# Side-chain swaps in a minibinder for a Bacilli group-specific protein

The target is a group-specific protein from Bacilli.

Target sequence: MTLYSVLVANSALQTVDCTGIAEITVRELKKLYPITESTPTQSWHLMDDDARVLHAADESAFENLNIFEWNNPPYDLEFYNEKSFVYGIEGNWGPQFLEDFLSYLKEHIQPEQGAELIRFWAGDYDKKLKSRRITMEDLELHHLESLKNEEYIRVAFV

Starting minibinder: MRRRRTLKHLVAKEFEEDGETLIKAFIYYEDEDGEEREYPIVRPPRDPDNLISALIDIYYYFFRR

Computed backbone of the complex, before any changes:
């Protein structure tokens, strides 16, 4: 079973990518990871210097906040959400994620958009969601920290 | 006990095969014994318009399973 975190709204929201994953050239990779006589051969060493690849520098790329348009969300979401704009949220809910998520909410979410965070496990139909309301004016880091271990919850940002 | 694999970095490239978009990733990691390793993996992305999410899927497949 997979725990999903989804942001939904009545109007379009901004996406955000804090992963640092970027397309770079093999020439740039060679500057980041110099090849020495002691360096084990890696498959990208054989690519042309002008070839472009996606690069993730370390685990932070996969722990940091990523809010993306989700065009094909899990079917289970239909049991919880009728709003038209759907976004996936990825990251590890650690300190950096939470700081970035707080900043995102304060900078980009207006109360009239009807934004909601929904957390749920796929494959468990008919679960009732706990409901929580957070006033955007009162939003603080501890409100988000409290959500890290929540399952089956709907949070309205009002 | 937790997994002891540690990501060093990840390099990936999109390619086409039989009209389908695929991601080939090379995962560079330290194994449980501290040895540096390369693991190649080819996966279709869940969303061909979002290659970053495909890399995130590959990461969780390899490190969190």

Nothing here is measured: structures and binding effects alike are computational predictions.

## p.Arg5Val and p.Leu10Tyr

Taken as a whole, the p.Arg5Val, p.Leu10Tyr variant is predicted to bind far less tightly than the template, our best design so far. In the binder's first strand, Tyr10 keeps the backbone hydrogen bond to target Ala56 and reaches target Phe62, but the binder's helix residues Ile56 and Tyr60 lose that same ring. Loop residue 5 hardly touches the target, so I suspect crowding by the tyrosine.

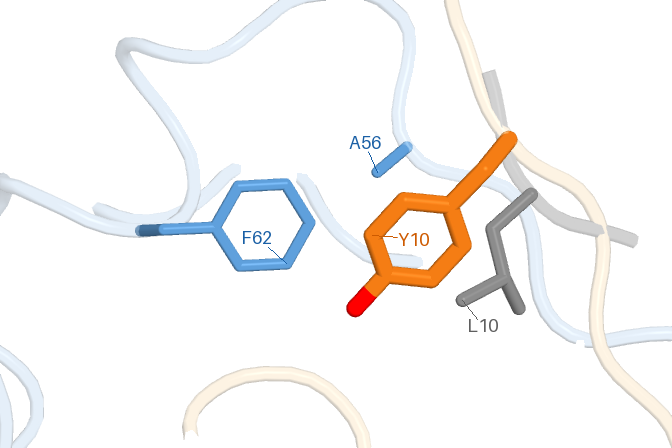
p.Leu10Tyr beside target Ala56 and Phe62, with the old side chain gray, the new one orange and target residues blue. Dashes in these pictures mark polar contacts in a single prediction; the text follows the consensus of the predictions, so the two can differ.

## p.Phe26Leu and p.Leu55Phe

If we introduce p.Phe26Leu and p.Leu55Phe, binding is expected to weaken. Binder residue 26, in the second strand, still rests on target Ser43. On the helix, Phe55 keeps target Ile21 and Leu54 and adds His55, Ala56 and Phe62. The contacts don't explain the loss, and we stay with the template.

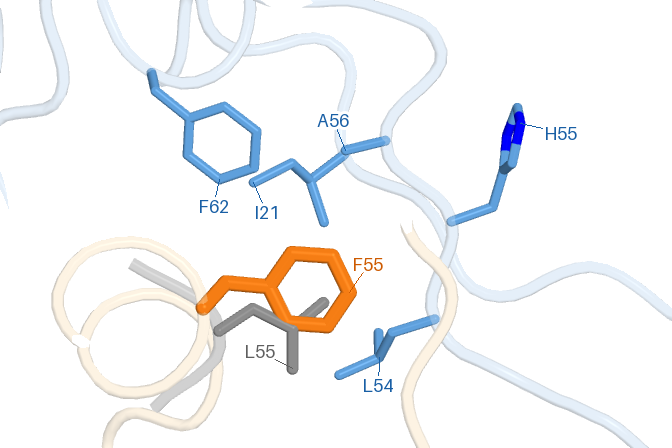
p.Leu55Phe with target Ile21, Leu54, His55, Ala56 and Phe62.

## p.His9Tyr and p.Arg46Glu

The sequence containing p.His9Tyr and p.Arg46Glu is predicted to bind more tightly, and becomes the template. Binder Tyr9 retains histidine's packing on target Tyr33 and Ala57 and adds a hydrogen bond to Trp44. The loop swap at 46 sacrifices a salt bridge to target Glu90, which binder Ser53 now hydrogen-bonds. Tyrosine's longer reach may help, but the swaps share the result.

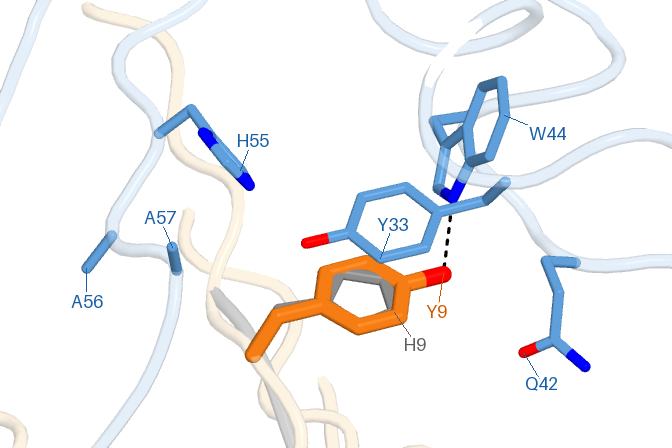
p.His9Tyr with target Tyr33, Trp44 and Ala57.

## p.Lys13Glu, p.Ser53Pro and p.Ile56Phe

With p.Lys13Glu, p.Ser53Pro and p.Ile56Phe, the computed verdict is improvement, and all three carry forward. Binder residue 13 trades a hydrogen bond to target Arg52's backbone for packing on Met47. Pro53 gives up target Glu90 to lie against Phe68. Phe56 keeps target Phe62 and Glu90 while reaching Thr19 and Asn66, and binder Leu55 picks up target Phe62. A snugger nonpolar helix face plausibly explains the gain.

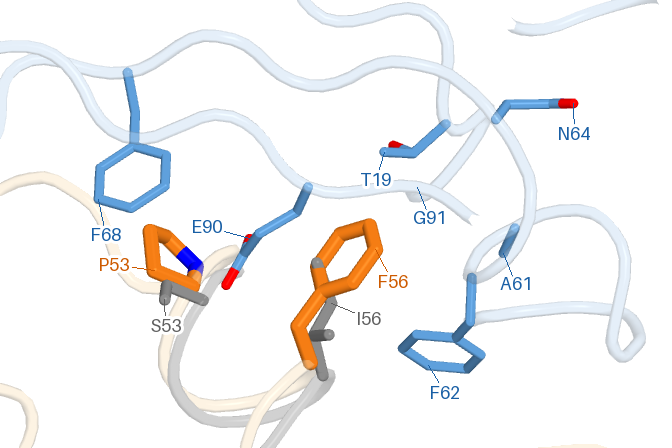
p.Ile56Phe and p.Ser53Pro with target Thr19, Phe62, Phe68 and Glu90.

## p.Arg3Lys and p.Glu36Phe

Set against the template, the p.Arg3Lys, p.Glu36Phe variant is an equivalent binder in the model. Binder residue 3 has no stable partner either way. In the third strand, Phe36 meets target Pro40 and Gln42 where glutamate made no lasting contact. That brings no evident benefit, and we keep neither swap.

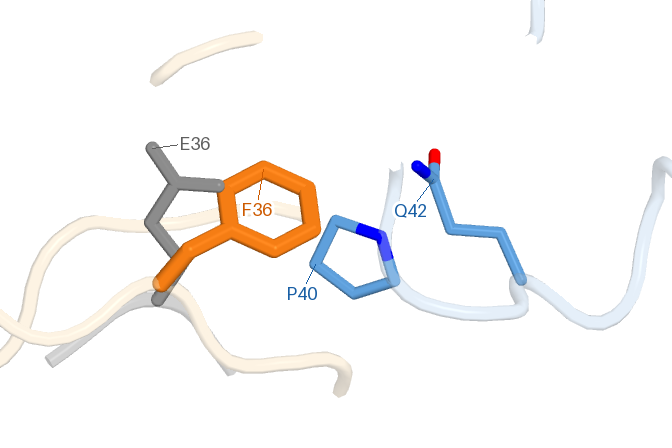
p.Glu36Phe with target Pro40 and Gln42.

## p.Ala12Ser and p.Glu38Lys

For the p.Ala12Ser, p.Glu38Lys variant, predicted binding strength shrinks sharply. No reliable bound arrangement emerges, so we can only look at the template. There, binder Ala12 pairs backbones with target Leu54, and Glu38, in the third strand, hydrogen-bonds to target Ser43's side chain and backbone. Lysine cannot accept those bonds, though the serine could also be responsible.

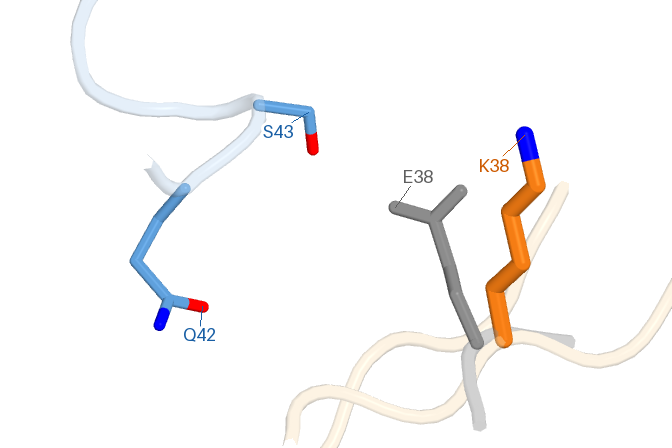
p.Glu38Lys with target Gln42 and Ser43.

## p.Lys8Met, p.Glu38Asp and p.Ile52Gln

The p.Lys8Met, p.Glu38Asp, p.Ile52Gln variant may well bind far less tightly than the template, the model suggests. Binder residue 8 remains peripheral, while helix residue Gln52 keeps target Ile21 and adds hydrogen bonds to Asp17 and Asn66. But Asp38 loses target Ser43, settling against Gln42, and binder Tyr28 and Leu55 lose target Trp44 and Phe62, respectively. Aspartate has the same charge as glutamate but perhaps too little reach.

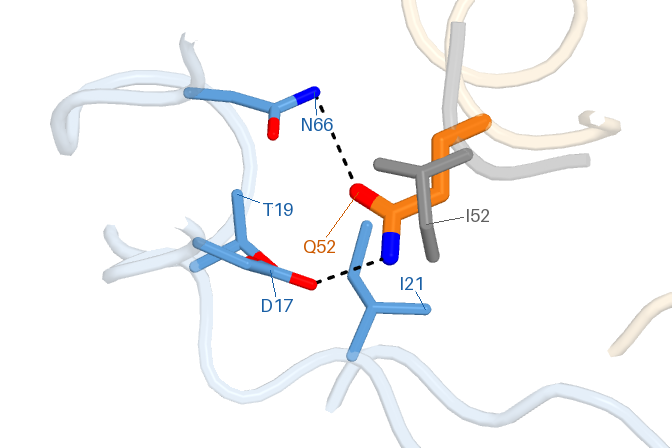
p.Ile52Gln with target Asp17, Ile21 and Asn66.

## p.Glu36Phe, p.Tyr60Arg and p.Arg64Leu

If p.Glu36Phe, p.Tyr60Arg and p.Arg64Leu enter the binder, predicted binding stays about the same. Phe36 again meets target Pro40 and Gln42, and binder residue 64 stays unengaged. On the helix, Arg60 replaces a glancing tyrosine and forms a salt bridge with target Glu90. The charges match, yet the template stands.

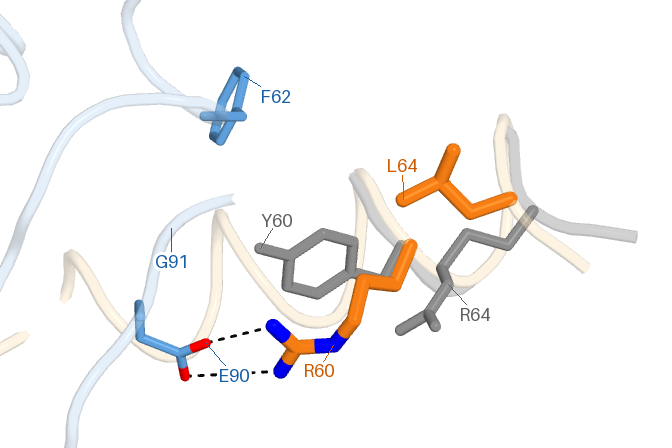
p.Tyr60Arg and p.Arg64Leu with target Phe62, Glu90 and Gly91.

## p.Glu13Gln and p.Glu36Phe

The sequence containing p.Glu13Gln and p.Glu36Phe binds with roughly unchanged tightness in the calculation. Binder Gln13 leaves target Met47, packs on Val53 and hydrogen-bonds to Arg52's backbone, as an amide can. Phe36 behaves as before. This end of the first strand seems to have interchangeable options.

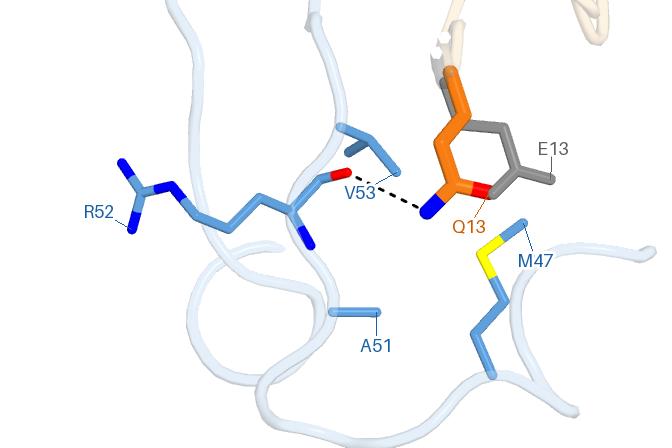
p.Glu13Gln with target Met47, Arg52 and Val53.

## p.Glu38Phe, p.Asp47Ala and p.Phe56Met

With p.Glu38Phe, p.Asp47Ala and p.Phe56Met, the predicted verdict is severe impairment. Binder Phe38 cannot hydrogen-bond to target Ser43 and lies on Gln42 instead. Ala47 drops the loop's hydrogen bond to target Asn71, and Met56 loses target Thr19 and Asn66. Binder Tyr9 and Tyr28 also let go of target Trp44. Blame is hard to assign, but once more a large loss accompanies replacing Glu38.

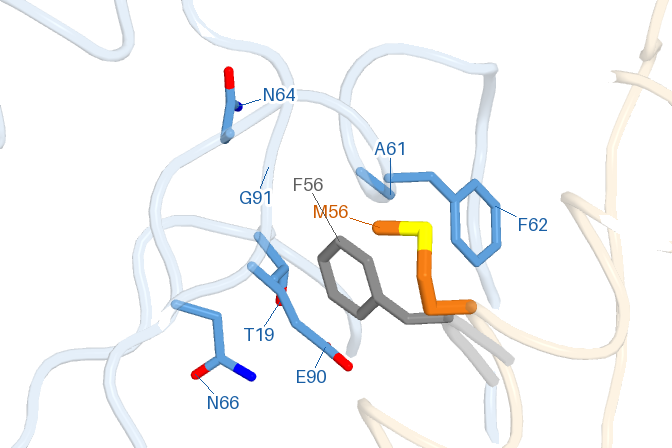
p.Phe56Met with target Thr19, Phe62, Asn66 and Glu90.

## p.Leu10Tyr, p.Pro53Ile and p.Tyr59Ala

Beside the template, the p.Leu10Tyr, p.Pro53Ile, p.Tyr59Ala variant is a much weaker predicted binder. The model cannot place it with confidence. In the template, binder Leu10 and Tyr59 both touch target Phe62, and Pro53 touches target Phe68. Disturbing these nonpolar contacts together may be too much, and Tyr10 is again a suspect.

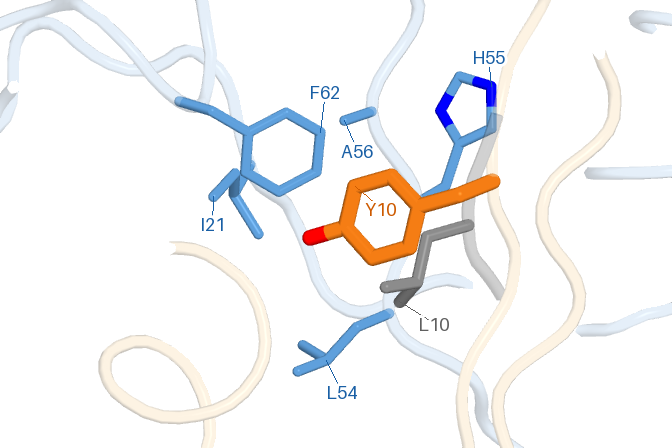
p.Leu10Tyr with target Leu54, Ala56 and Phe62.

## p.Arg3Lys, p.Glu36Phe and p.Arg64Leu

For the p.Arg3Lys, p.Glu36Phe, p.Arg64Leu variant, computed binding strength persists. Binder residues 3 and 64, near the chain ends, find no lasting partners, and Phe36 returns to target Pro40 and Gln42. That patch apparently offers a ring little reward.

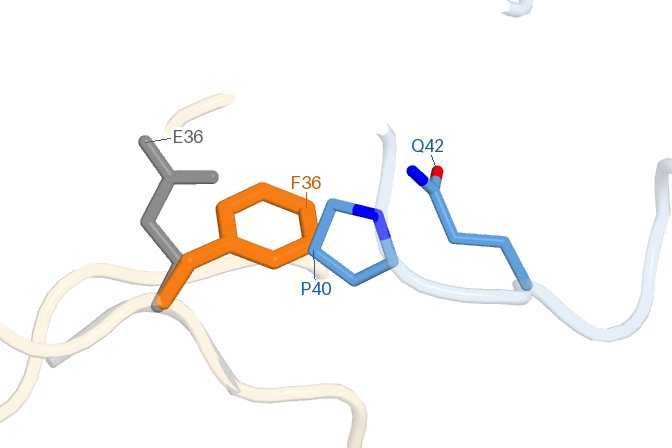
p.Glu36Phe against target Pro40 and Gln42.

## p.Tyr9Lys, p.Ile41Val and p.Glu46Ala

The p.Tyr9Lys, p.Ile41Val, p.Glu46Ala variant is expected to bind about as tightly as the template. Binder Lys9 keeps target Tyr33, loses Ala57 and moves its hydrogen bond from Trp44 to Gln42. Its long aliphatic stem may stand in for the ring. Binder residue 41 stays off the interface. Glu46, which in the current template hydrogen-bonds to target Trp70 and packs on Asn72, gives way to an alanine that only brushes Asn72.

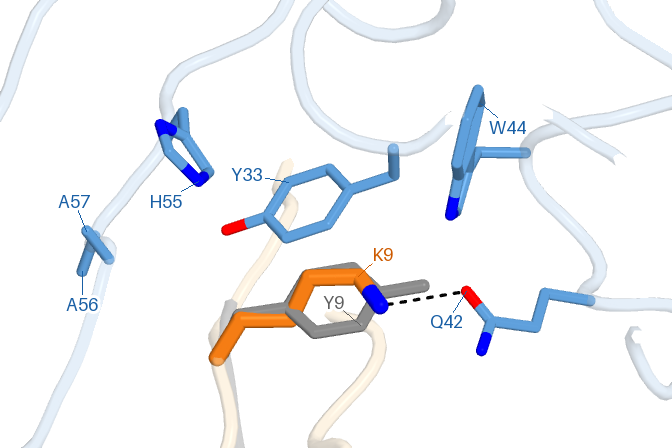
p.Tyr9Lys with target Tyr33, Gln42, Trp44 and Ala57.

## p.Tyr9Phe, p.Glu13Lys and p.Glu46Arg

If we introduce p.Tyr9Phe, p.Glu13Lys and p.Glu46Arg, modelled binding stays about level. Lacking a hydroxyl, binder Phe9 packs against target Trp44 instead of hydrogen-bonding to it. Lys13 regains target Arg52's backbone, and Arg46 regains the salt bridge to target Glu90. So neither the hydroxyl nor these two glutamates, all acquired in earlier gains, looks essential.

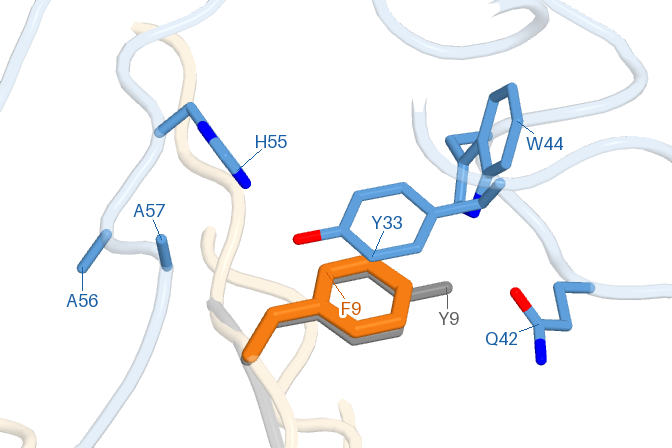
p.Tyr9Phe with target Tyr33, Trp44 and Ala57.

## p.Pro45Val and p.Arg65Asn

The sequence containing p.Pro45Val and p.Arg65Asn is predicted to bind with much the same tightness. Neither binder loop position engages the target steadily, before or after, which probably explains the indifference.

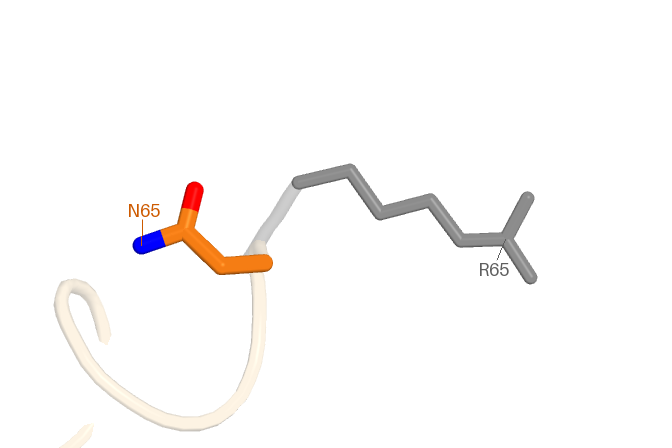
p.Arg65Asn, with no target residue near enough to draw.

## p.Glu13Gln and p.Ile27Val

With p.Glu13Gln and p.Ile27Val, the computed verdict is no real change. Binder Gln13 again exchanges target Met47 for Arg52's backbone. Residue 27, in the binder's second strand, loses a methylene that made no steady target contact.

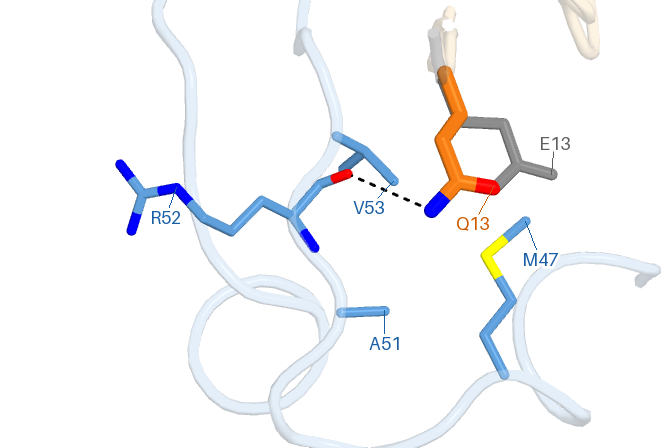
p.Glu13Gln near target Met47 and Arg52.

## p.Phe26Val, p.Phe56Met and p.Tyr59Leu

Set against the template, the p.Phe26Val, p.Phe56Met, p.Tyr59Leu variant is a comparable predicted binder. Binder Val26 merely grazes target Ser43, and Glu38 loses its bond to that serine's backbone while keeping the one to its side chain. Met56 this time preserves phenylalanine's partners, and Leu59 still covers target Phe62. Nonpolar packing seems to matter more here than aromatic rings.

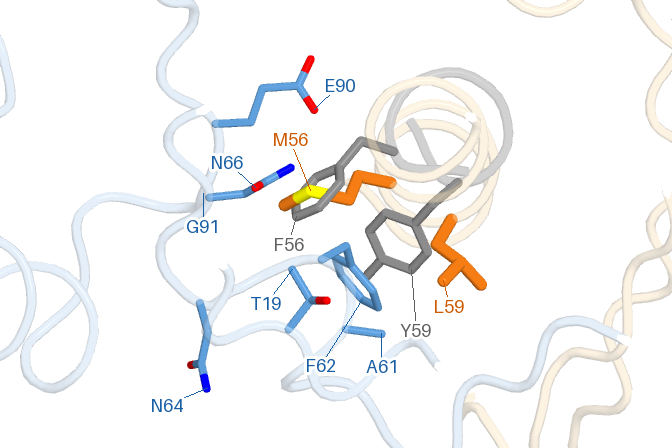
p.Phe56Met and p.Tyr59Leu with target Thr19, Phe62, Asn66 and Glu90.

## p.Tyr39Glu and p.Arg65Asn

For the p.Tyr39Glu, p.Arg65Asn variant, predicted strength holds about steady. Binder residue 39 neighbours Glu38 in the third strand but, like residue 65, has no settled target contact in either form. The added negative charge appears tolerated.

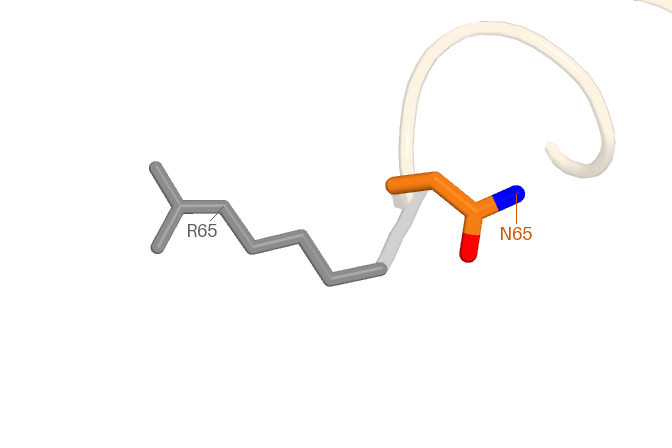
p.Arg65Asn, which has no target residue close by.

## p.Phe56Met and p.Asp57Lys

Taken as a pair, p.Phe56Met and p.Asp57Lys are predicted to loosen binding relative to the template. Binder Asp57 sits near target Glu90, like charge against like, yet Lys57 scarcely reaches it and forms no salt bridge. Met56 keeps its partners, but binder Leu55 loses target Ile21 and Phe62. Since methionine was tolerated in another combination, I tentatively suspect the lysine of unsettling the helix.

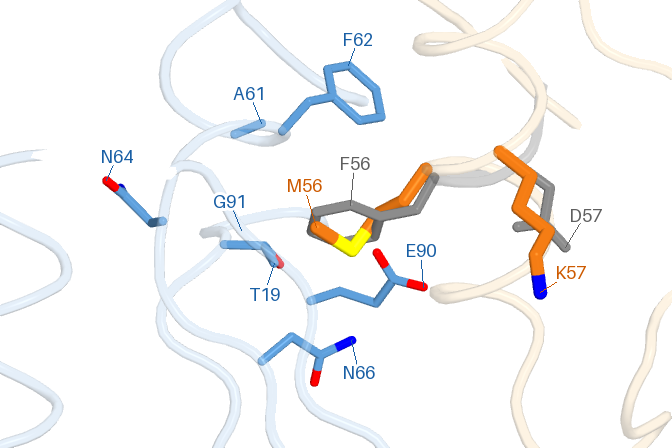
p.Phe56Met and p.Asp57Lys with target Thr19, Phe62, Asn66 and Glu90.

## What this target wants

The best design carries p.His9Tyr, p.Lys13Glu, p.Arg46Glu, p.Ser53Pro and p.Ile56Phe. It is predicted to bind better than the start, with a confidently modelled interface.

Final sequence: MRRRRTLKYLVAEEFEEDGETLIKAFIYYEDEDGEEREYPIVRPPEDPDNLIPALFDIYYYFFRR

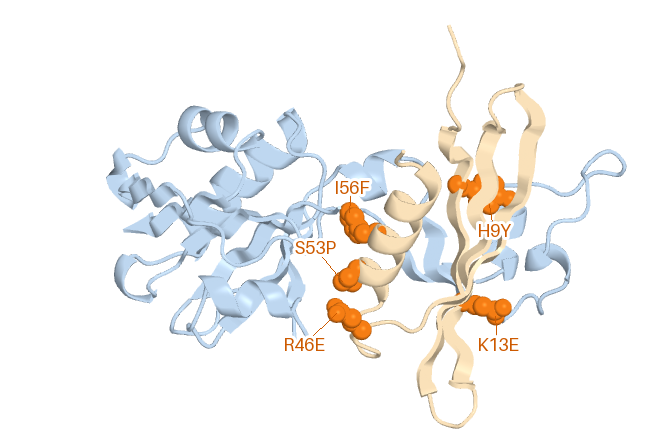
The final complex, with the target pale blue, the binder pale orange and side chains that differ from the start as orange spheres.

The predictions favor a first strand that pairs binder Leu10 and Ala12 with the backbone of target Ala56 and Leu54, with nonpolar Leu7 and Val11 packing alongside. Binder position 9 suits a ring or long side chain against target Tyr33. Nearby, they favor binder Tyr28 on target Trp44 and a glutamate at 38 reaching target Ser43.

On the helix, they favor a nonpolar face: binder Leu51, Ile52 and Leu55 over target Leu54 and Ile21, and Pro53 against target Phe68. Around target Phe62, the binder can use phenylalanine or methionine at 56 and tyrosine or leucine at 59.

Every step changes several residues, so the warnings are inferences. The predictions argue against replacing binder Glu38 or placing tyrosine at 10 and, less firmly, against phenylalanine at 55 or lysine at 57. Binder positions 13, 36, 46 and the chain ends look permissive, and added salt bridges to target Glu90 bring no predicted gain.